The binder covers a largely basic surface on an SmpA / OmlA family protein from Sphingomonadales, spanning an arginine-bearing helix and the strands and loops nearby.

Target sequence: MIRKLAIFAMLPAVAGCASTIPPPAPALPTAAQSALNDVAGLDLVMGKTARQLVRLFGNPRADVSEPPARKLQFSSGACILDAYLYPSPNGGENRVTHIDTRRSDGAVVDRVSCVNALRTR

Starting antibody Fv: VH: EVQLVQSGAEVKKPGESLKISCKGSGYTSTNDLIGWVRQMPGKGLEWMGDIFPFPSQATYSEKFKVQVTISADKSISTAYLQWSSLKASDTAMYYCAREGDSDDDGSDDVFQYWGQGTLVTVSS VL: DIVMTQTPLSLSVTPGQPASISCRSSQSLVDSDGEINLHWYLQKPGQSPQLLIYKASNRLSGVPDRFSGSGSGTDFTLKISRVEAEDVGVYYCSQSYGATDTFGQGTKVEIK

Modelled complex:
């Protein structure tokens, strides 16, 4: 009895990014949502000093020099915020000019939602 | 000229409530911290907590966190320190303080301006 | 909370002589920008505290040059090169590095 060899063709491994799902495009807030977001928004963090961020969010998870900036990282367990503080044109303390946010699993998160989540300390 | 004017001295009994005030003037920014500092008779300074007037977010010393409430009314440039039930051990001088403005000599995240103090006496 | 420890707690000085006050923190007060978040205040008798030195070594405008601050990390010093009668009061160090502020116990400076 002759045994038939089955030849399995090796499929090429597709370099698929089984990465996080891209976030949906940010929805524009409605007029009612804008009225309810009186404590939300990026104006709470933009232009703040490191001390002021620590008052808002507590102790940073990381505090690193990335010249000419200083980076402060905050986490609520669900959300990570990186704040980038640059020299002020008028002198004084470095101040926030940019933030980035992500979920702790690396997925994208709405920046305002992250700021609000960090303020619950 | 920056000024912090505190409410007047208080004589209270144990168990009474109290709210003292700190009204600021002479500055343009309302986003800087307003702090409260206790000084017990013959003792040193103790930071109790501070507040951003907007978004009216307070931070407390762990010691005072349950004992007092810090609040602010941005529309009248006023911060408050409040007790729901005073104790004799609350007898002290209470100062408010404000951070320097960004156009001051690089002191914009340190308590530079101080109120005159409010003496609170709690006795039976 | 960051603990601030001052020594001595009391200092009696002959007029015109130097004074030195030490402040130690329970952890470093230097941030990643190299700023030193240690400040010195004077409370004269019957007055509110007043800022003298900010960021360890910077005199506030109007503070006499006989006052100098130094130190980094956890160890800080306030020096008065020649004590005058107007320098009497209680000196406090404070930190603004942590999530909370704290003061040292104070050092009472008197003229003898």
């Amino acid at each position: 009895m002759i045994r038939k060899l089955a030849i399995f063709a090796m499929l090429p491994a597709v370099a698929g990014c089984a990465s996080t799902i891209p976030p949906p495009a940010p929805a524009l807030p409605t007029a009612a949502q804008s009225a309810l977001n009186d404590v939300a928004g990026l104006d709470l963090v933009m232009g703040k000093t490191a001390r002021q961020l620590v008052r808002l969010f507590g102790n940073p998870r990381a505090d690193v020099s990335e010249p000419p900036a200083r980076k402060l990282q905050f986490s609520s367990g669900a959300c990570i915020l990186d704040a980038y503080l640059y020299p002020s044109p008028n002198g004084g303390e470095n101040r926030v000019t940019h933030i980035d946010t992500r979920r702790s699993d690396g997925a994208v998160v709405d920046r305002v939602s992250c700021v609000n989540a960090l303020r619950t300390r | 000229e920056v000024q912090l004017v505190q409410s007047g001295a208080e004589v209270k009994k144990p168990g009474e409530s109290l709210k003292i005030s700190c009204k600021g003037s002479g500055y343009t920014s309302t986003n800087d911290l307003i702090g409260w500092v206790r000084q017990m008779p013959g003792k040193g300074l103790e930071w109790m907590g501070d507040i951003f007037p907007f978004p009216s977010q307070a931070t407390y010393s762990e010691k005072f966190k349950v004992q007092v409430t810090i609040s602010a009314d941005k529309s009248i440039s006023t911060a408050y320190l409040q007790w729901s039930s005073l104790k004799a051990s609350d007898t002290a001088m209470y100062y408010c303080a404000r951070e320097g403005d960004s156009d001051d000599d690089g002191s914009d995240d340190v308590f530079q301006y101080w109120g005159q103090g409010t003496l609170v006496t709690v006795s039976s | 909370d960051i603990v601030m420890t001052q020594t001595p707690l009391s200092l009696s000085v002959t007029p015109g002589q130097p004074a030195s006050i030490s402040c130690r923190s329970s952890q470093s007060l230097v941030d990643s920008d190299g700023e030193i978040n240690l400040h010195w205040y004077l409370q004269k008798p019957g007055q509110s505290p007043q800022l003298l030195i900010y960021k360890a070594s910077n005199r506030l405008s109007g503070v006499p040059d006989r006052f100098s601050g130094s130190g980094s990390g956890t160890d800080f010093t306030l020096k008065i090169s020649r004590v005058e009668a107007e320098d009497v009061g209680v000196y406090y160090c404070s930190q603004s590095y942590g999530a909370t502020d704290t003061f040292g116990q104070g050092t009472k400076v008197e003229i003898k």

Every structure and outcome here is a computed prediction, not an assay result. H: and L: mark the binder's heavy and light chains, numbered sequentially, while unprefixed residues belong to the target. Each trial is compared with the parent sequence, the best design so far.

## Trial 1

Do H:G106P and H:D108E weaken or strengthen the binder's grip?

Neither: the predicted grip is essentially unchanged, and the parent sequence stays. In CDR-H3, position 106 makes no steady contact either way. H:Glu108 keeps the aspartate's salt bridge to Arg95, and also reaches Gly92 and hydrogen bonds to the Glu93 backbone. Elsewhere, H:Phe52 loses touch with Lys48.

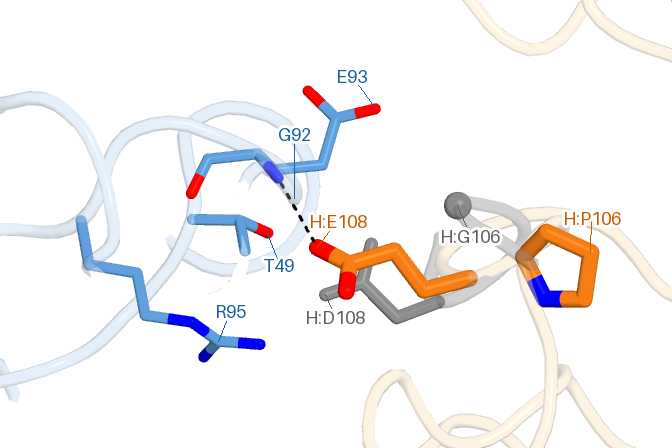
H:D108E and H:G106P, with old side chains gray, new ones orange, and target residues Thr49, Gly92, Glu93 and Arg95 blue. Dashes in these pictures mark polar contacts in a single prediction; the text follows the consensus of the predictions, so the two can differ.

## Trial 2

Are H:P55W and L:S32D likely to hurt the interaction?

Yes, the prediction is far worse, and both are dropped. H:Pro55 in CDR-H2 rests against Leu44 and Arg119, while L:Ser32 in CDR-L1 hydrogen bonds to Asp63 and Arg70. The variant cannot be placed reliably. Tryptophan may be too bulky, or the new aspartate may repel Asp63.

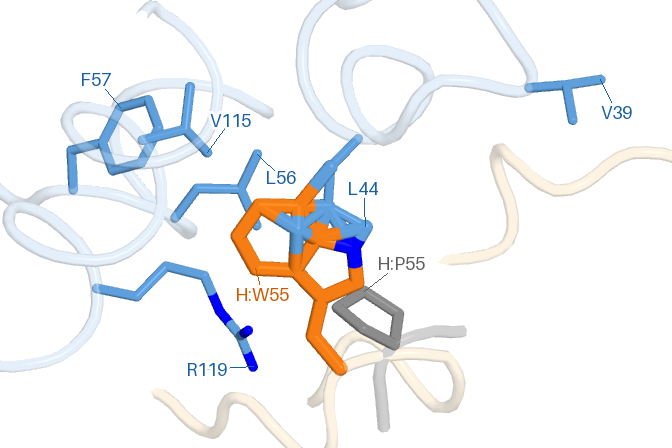
H:P55W with target residues Leu44, Leu56 and Arg119.

## Trial 3

Does H:D32S hurt binding?

No, predicted binding is about the same, and the parent sequence stands. Aspartate and serine both merely graze Gln52 from CDR-H1, which probably explains the indifference. L:Asp33 loses its salt bridge to Arg70 at no evident cost.

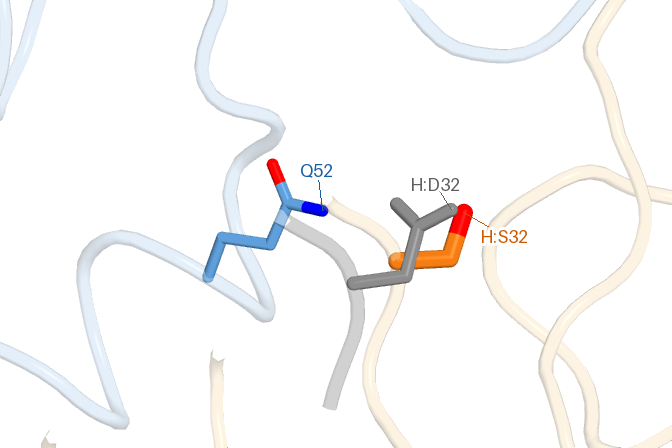
H:D32S with target residue Gln52.

## Trial 4

With H:D109H and L:T100Y, would the complex be more or less stable?

Less stable in the model, so neither is kept. H:Asp109 in CDR-H3 lies against Arg51 and Glu93. Histidine still touches Glu93 and bonds to Arg51 through a backbone hydrogen bond, but gives up a negative charge that may suit that arginine. Position 100 in CDR-L3 only brushes Arg55, before and after.

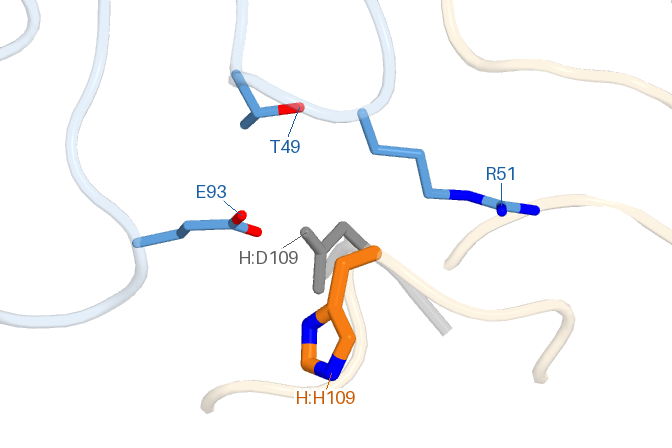
H:D109H with target residues Thr49, Arg51 and Glu93.

## Trial 5

Do H:D50Q and H:E99Q loosen or tighten the grip?

They greatly loosen the predicted grip and are discarded. H:Asp50 in CDR-H2 forms a salt bridge with Arg55, as H:Glu99 in CDR-H3 does with Arg51. No trustworthy structure emerges for the variant. Neutral glutamines probably cannot replace the charge pairing with these helix arginines, though the two losses are not tested separately.

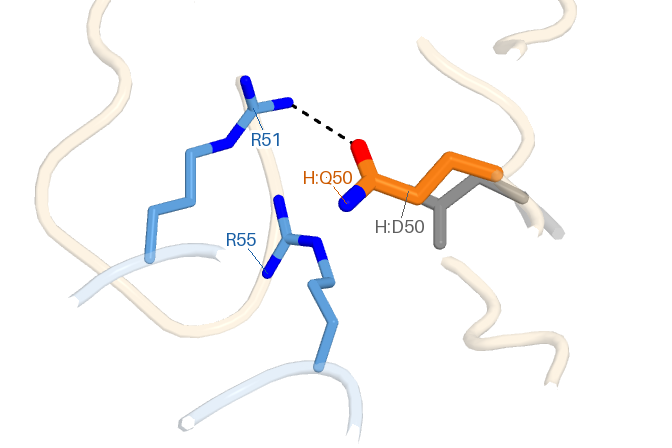
H:D50Q with target residues Arg51 and Arg55.

## Trial 6

Are L:D31E and L:D101W likely to harm the interaction?

Yes, it is predicted to suffer, and the parent sequence stays. L:Glu31 preserves the CDR-L1 salt bridge to Arg70 but approaches the similarly charged Asp63. In CDR-L3, L:Trp101 leans on Arg55, whereas the aspartate pairs with both Arg51 and Arg55. Repulsion, lost bridges or both could be responsible.

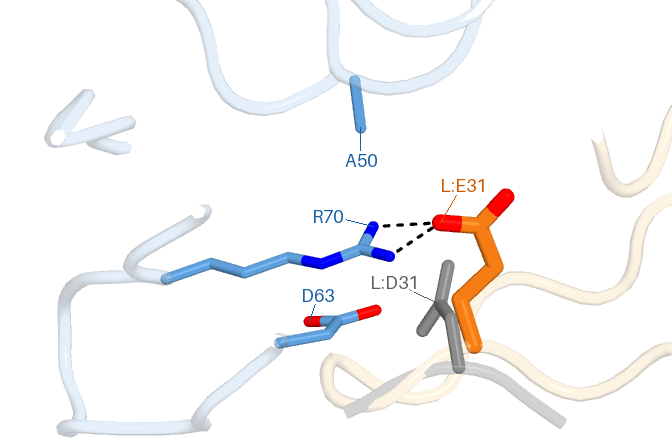
L:D31E with target residues Asp63 and Arg70.

## Trial 7

Do H:F54H and H:D108E hurt binding?

No, they help predicted binding, and both enter the parent sequence. H:His54 in CDR-H2 keeps phenylalanine's contact with Leu44, and its polar ring allows a hydrogen bond to Asp43. H:Glu108 holds Arg95 and bonds to the Glu93 backbone, without aspartate's close approach of like charges. The neutral result of trial 1 hints that histidine matters more, but neither replacement is tested alone.

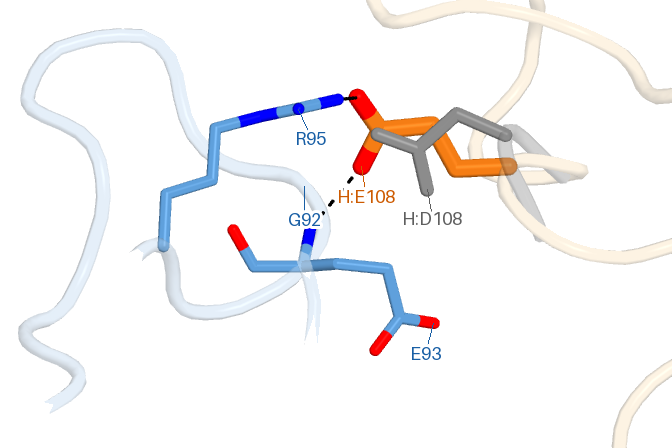
H:D108E with target residues Gly92, Glu93 and Arg95.

## Trial 8

If H:Q57F and H:E108D went in, would the complex be more or less stable?

Less stable, by prediction, so both are set aside. In CDR-H2, H:Phe57 still touches Leu56 but forfeits glutamine's hydrogen bonds to Arg119 and the Leu56 backbone. H:Asp108 keeps the Arg95 bridge while bringing its charge close to Glu93 again. Either change could cost stability.

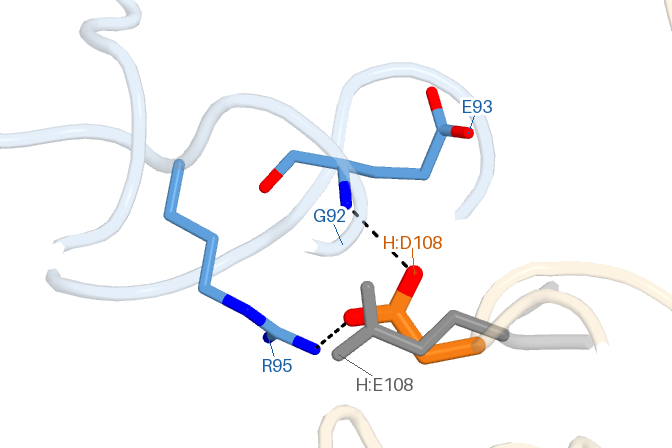
H:E108D with target residues Gly92, Glu93 and Arg95.

## Trial 9

Do H:H54F and L:S96D weaken or strengthen the grip?

They weaken the modelled grip and are not retained. H:Phe54 keeps the Leu44 contact but loses the hydrogen bond to Asp43. In CDR-L3, L:Asp96 trades a backbone hydrogen bond with Arg51 for a salt bridge. An extra charge may add little where several binder acids already surround that arginine.

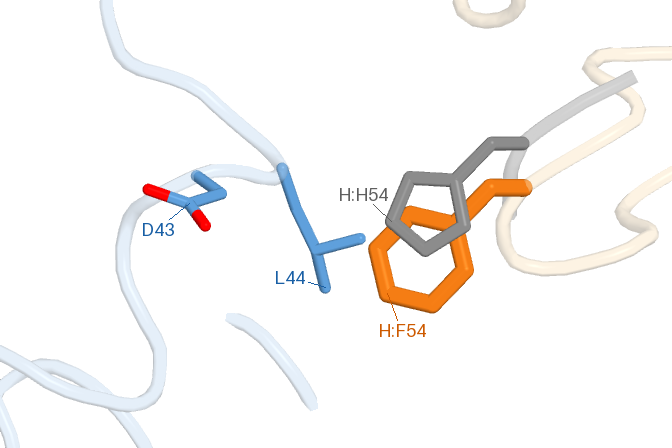
H:H54F with target residues Asp43 and Leu44.

## Trial 10

Are H:Q57W and L:D101Q likely to hurt the interaction?

Yes, severely in the prediction, and the parent sequence stands. The variant has no dependable bound structure. Tryptophan probably disrupts the hydrogen bonds of H:Gln57 to Leu56 and Arg119, and glutamine cannot reproduce the salt bridges of L:Asp101 to Arg51 and Arg55.

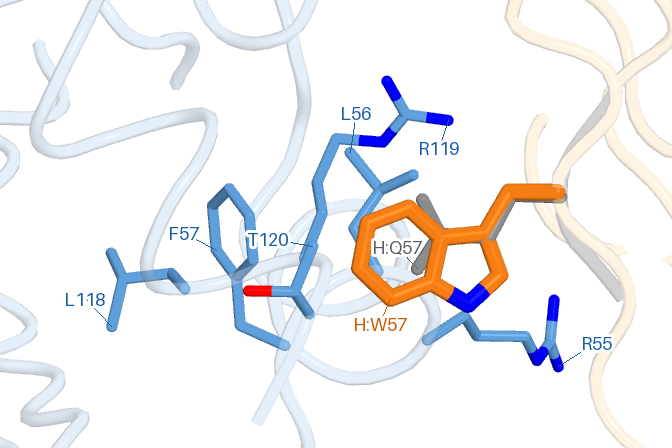
H:Q57W with target residues Arg55, Leu56 and Arg119.

## Trial 11

Do H:L33I and L:S96N hurt binding?

No, computed binding improves, and both are carried forward. H:Ile33 in CDR-H1 sits against Arg55 as leucine does, while L:Asn96 rests on Arg51 in place of a backbone hydrogen bond. These contacts alone do not explain the gain. A subtle repositioning may, since H:Asp50 now also bridges to Arg51, and H:Phe52 regains Lys48 while leaving Arg55.

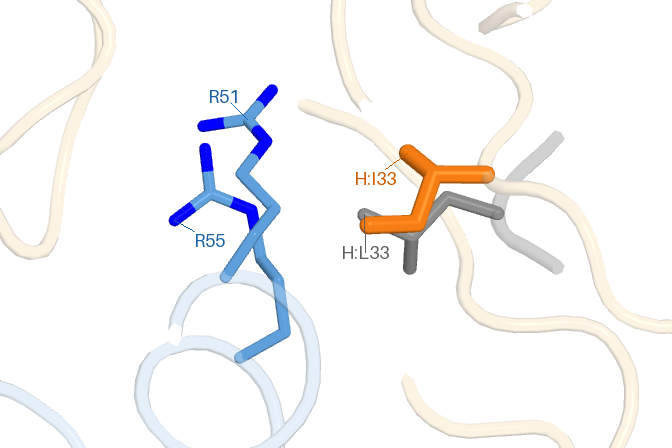
H:L33I with target residues Arg51 and Arg55.

## Trial 12

With H:I33Y and L:A99S, would the complex be more or less stable?

Far less stable in the model, so both are dropped. L:Ser99 in CDR-L3 retains alanine's backbone hydrogen bonds to Arg55 and Asn59 and its contact with Gly58. H:Tyr33, however, meets Gln52 instead of Arg55, and several CDR-H2 contacts with the helix disappear. Crowding by the large ring seems the likelier cause, though it is not isolated.

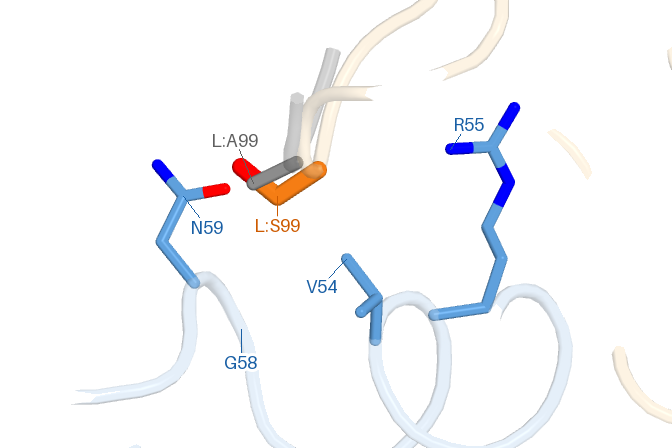
L:A99S with target residues Arg55, Gly58 and Asn59.

## Trial 13

Does H:F52L loosen or tighten the grip?

It tightens the predicted grip and joins the parent sequence. In CDR-H2, leucine keeps phenylalanine's contacts with Lys48, Gln52 and Leu56 and adds Arg55. Nearby, H:His54 gains contact with Leu44 and a backbone hydrogen bond to Lys48. A smaller nonpolar side chain may let the loop settle more closely on the helix.

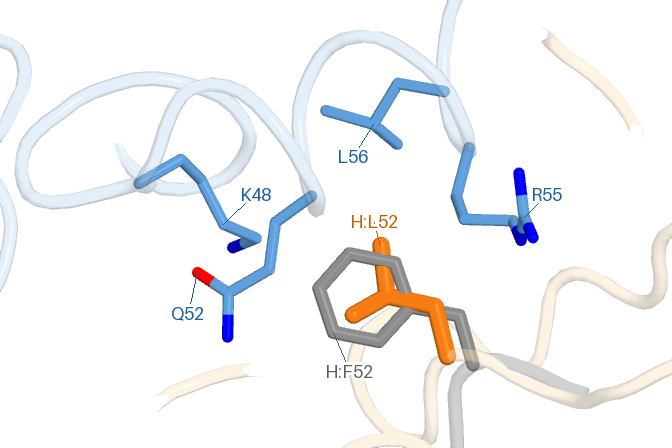
H:F52L with target residues Lys48, Gln52, Arg55 and Leu56.

## Trial 14

Is H:L52H likely to harm the interaction?

Yes, the predicted interaction weakens, so leucine stays. Histidine touches Lys48 and Gln52 but loses Arg55 and Leu56, and the backbone bond between H:His54 and Lys48 goes too. This spot seems to prefer a branched aliphatic group to a flat ring, whether polar or not.

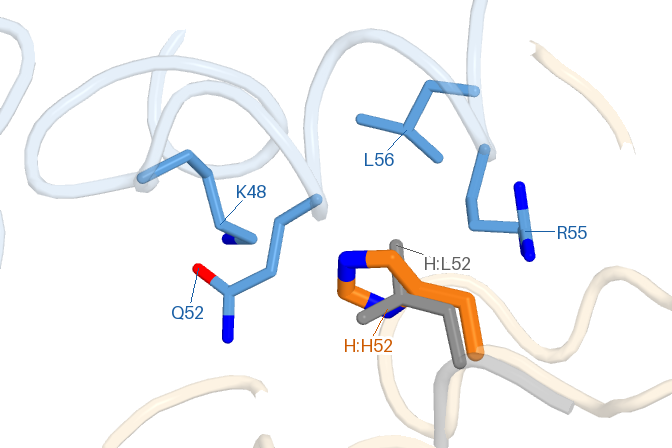
H:L52H with target residues Lys48, Gln52, Arg55 and Leu56.

## The resulting design

Which design comes out best?

The one carrying H:L33I, H:F52L, H:F54H, H:D108E and L:S96N. It is predicted to bind far better than the start, with a confidently modelled interface.

Final sequence: VH: EVQLVQSGAEVKKPGESLKISCKGSGYTSTNDIIGWVRQMPGKGLEWMGDILPHPSQATYSEKFKVQVTISADKSISTAYLQWSSLKASDTAMYYCAREGDSDDDGSEDVFQYWGQGTLVTVSS VL: DIVMTQTPLSLSVTPGQPASISCRSSQSLVDSDGEINLHWYLQKPGQSPQLLIYKASNRLSGVPDRFSGSGSGTDFTLKISRVEAEDVGVYYCSQNYGATDTFGQGTKVEIK

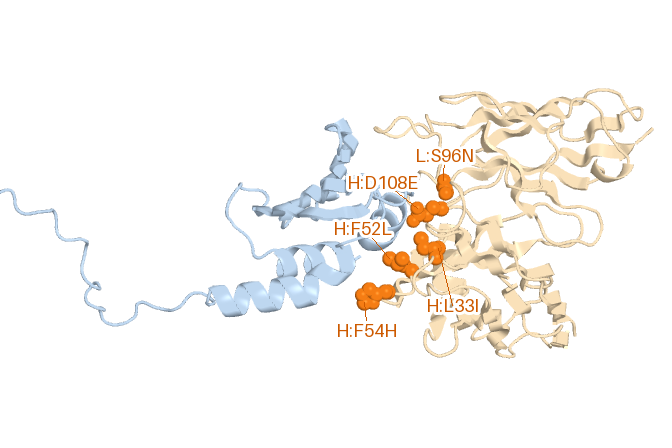
The final complex, with the target pale blue, the binder pale orange and side chains that differ from the start as orange spheres.

What does this target want from a binder?

The predictions favor acids around Arg51 and Arg55, supplied by H:Asp50, H:Glu99 and L:Asp101, with H:Asp109 alongside. They favor compact side chains against the helix: nonpolar H:Ile33 and H:Leu52, and neutral L:Asn96. Farther out, the preferred design hydrogen bonds through H:His54 to Asp43, H:Gln57 to Arg119 and the helix backbone, and L:Ser32 to Asp63, while H:Glu108 and L:Asp31 pair with Arg95 and Arg70.

The predictions argue against neutralizing the central acids, placing large aromatics at heavy-chain positions 33, 55 and 57, or pushing negative charge toward Asp63 or Glu93. Most of this rests on paired replacements, so the most directly supported preference is leucine at heavy-chain position 52.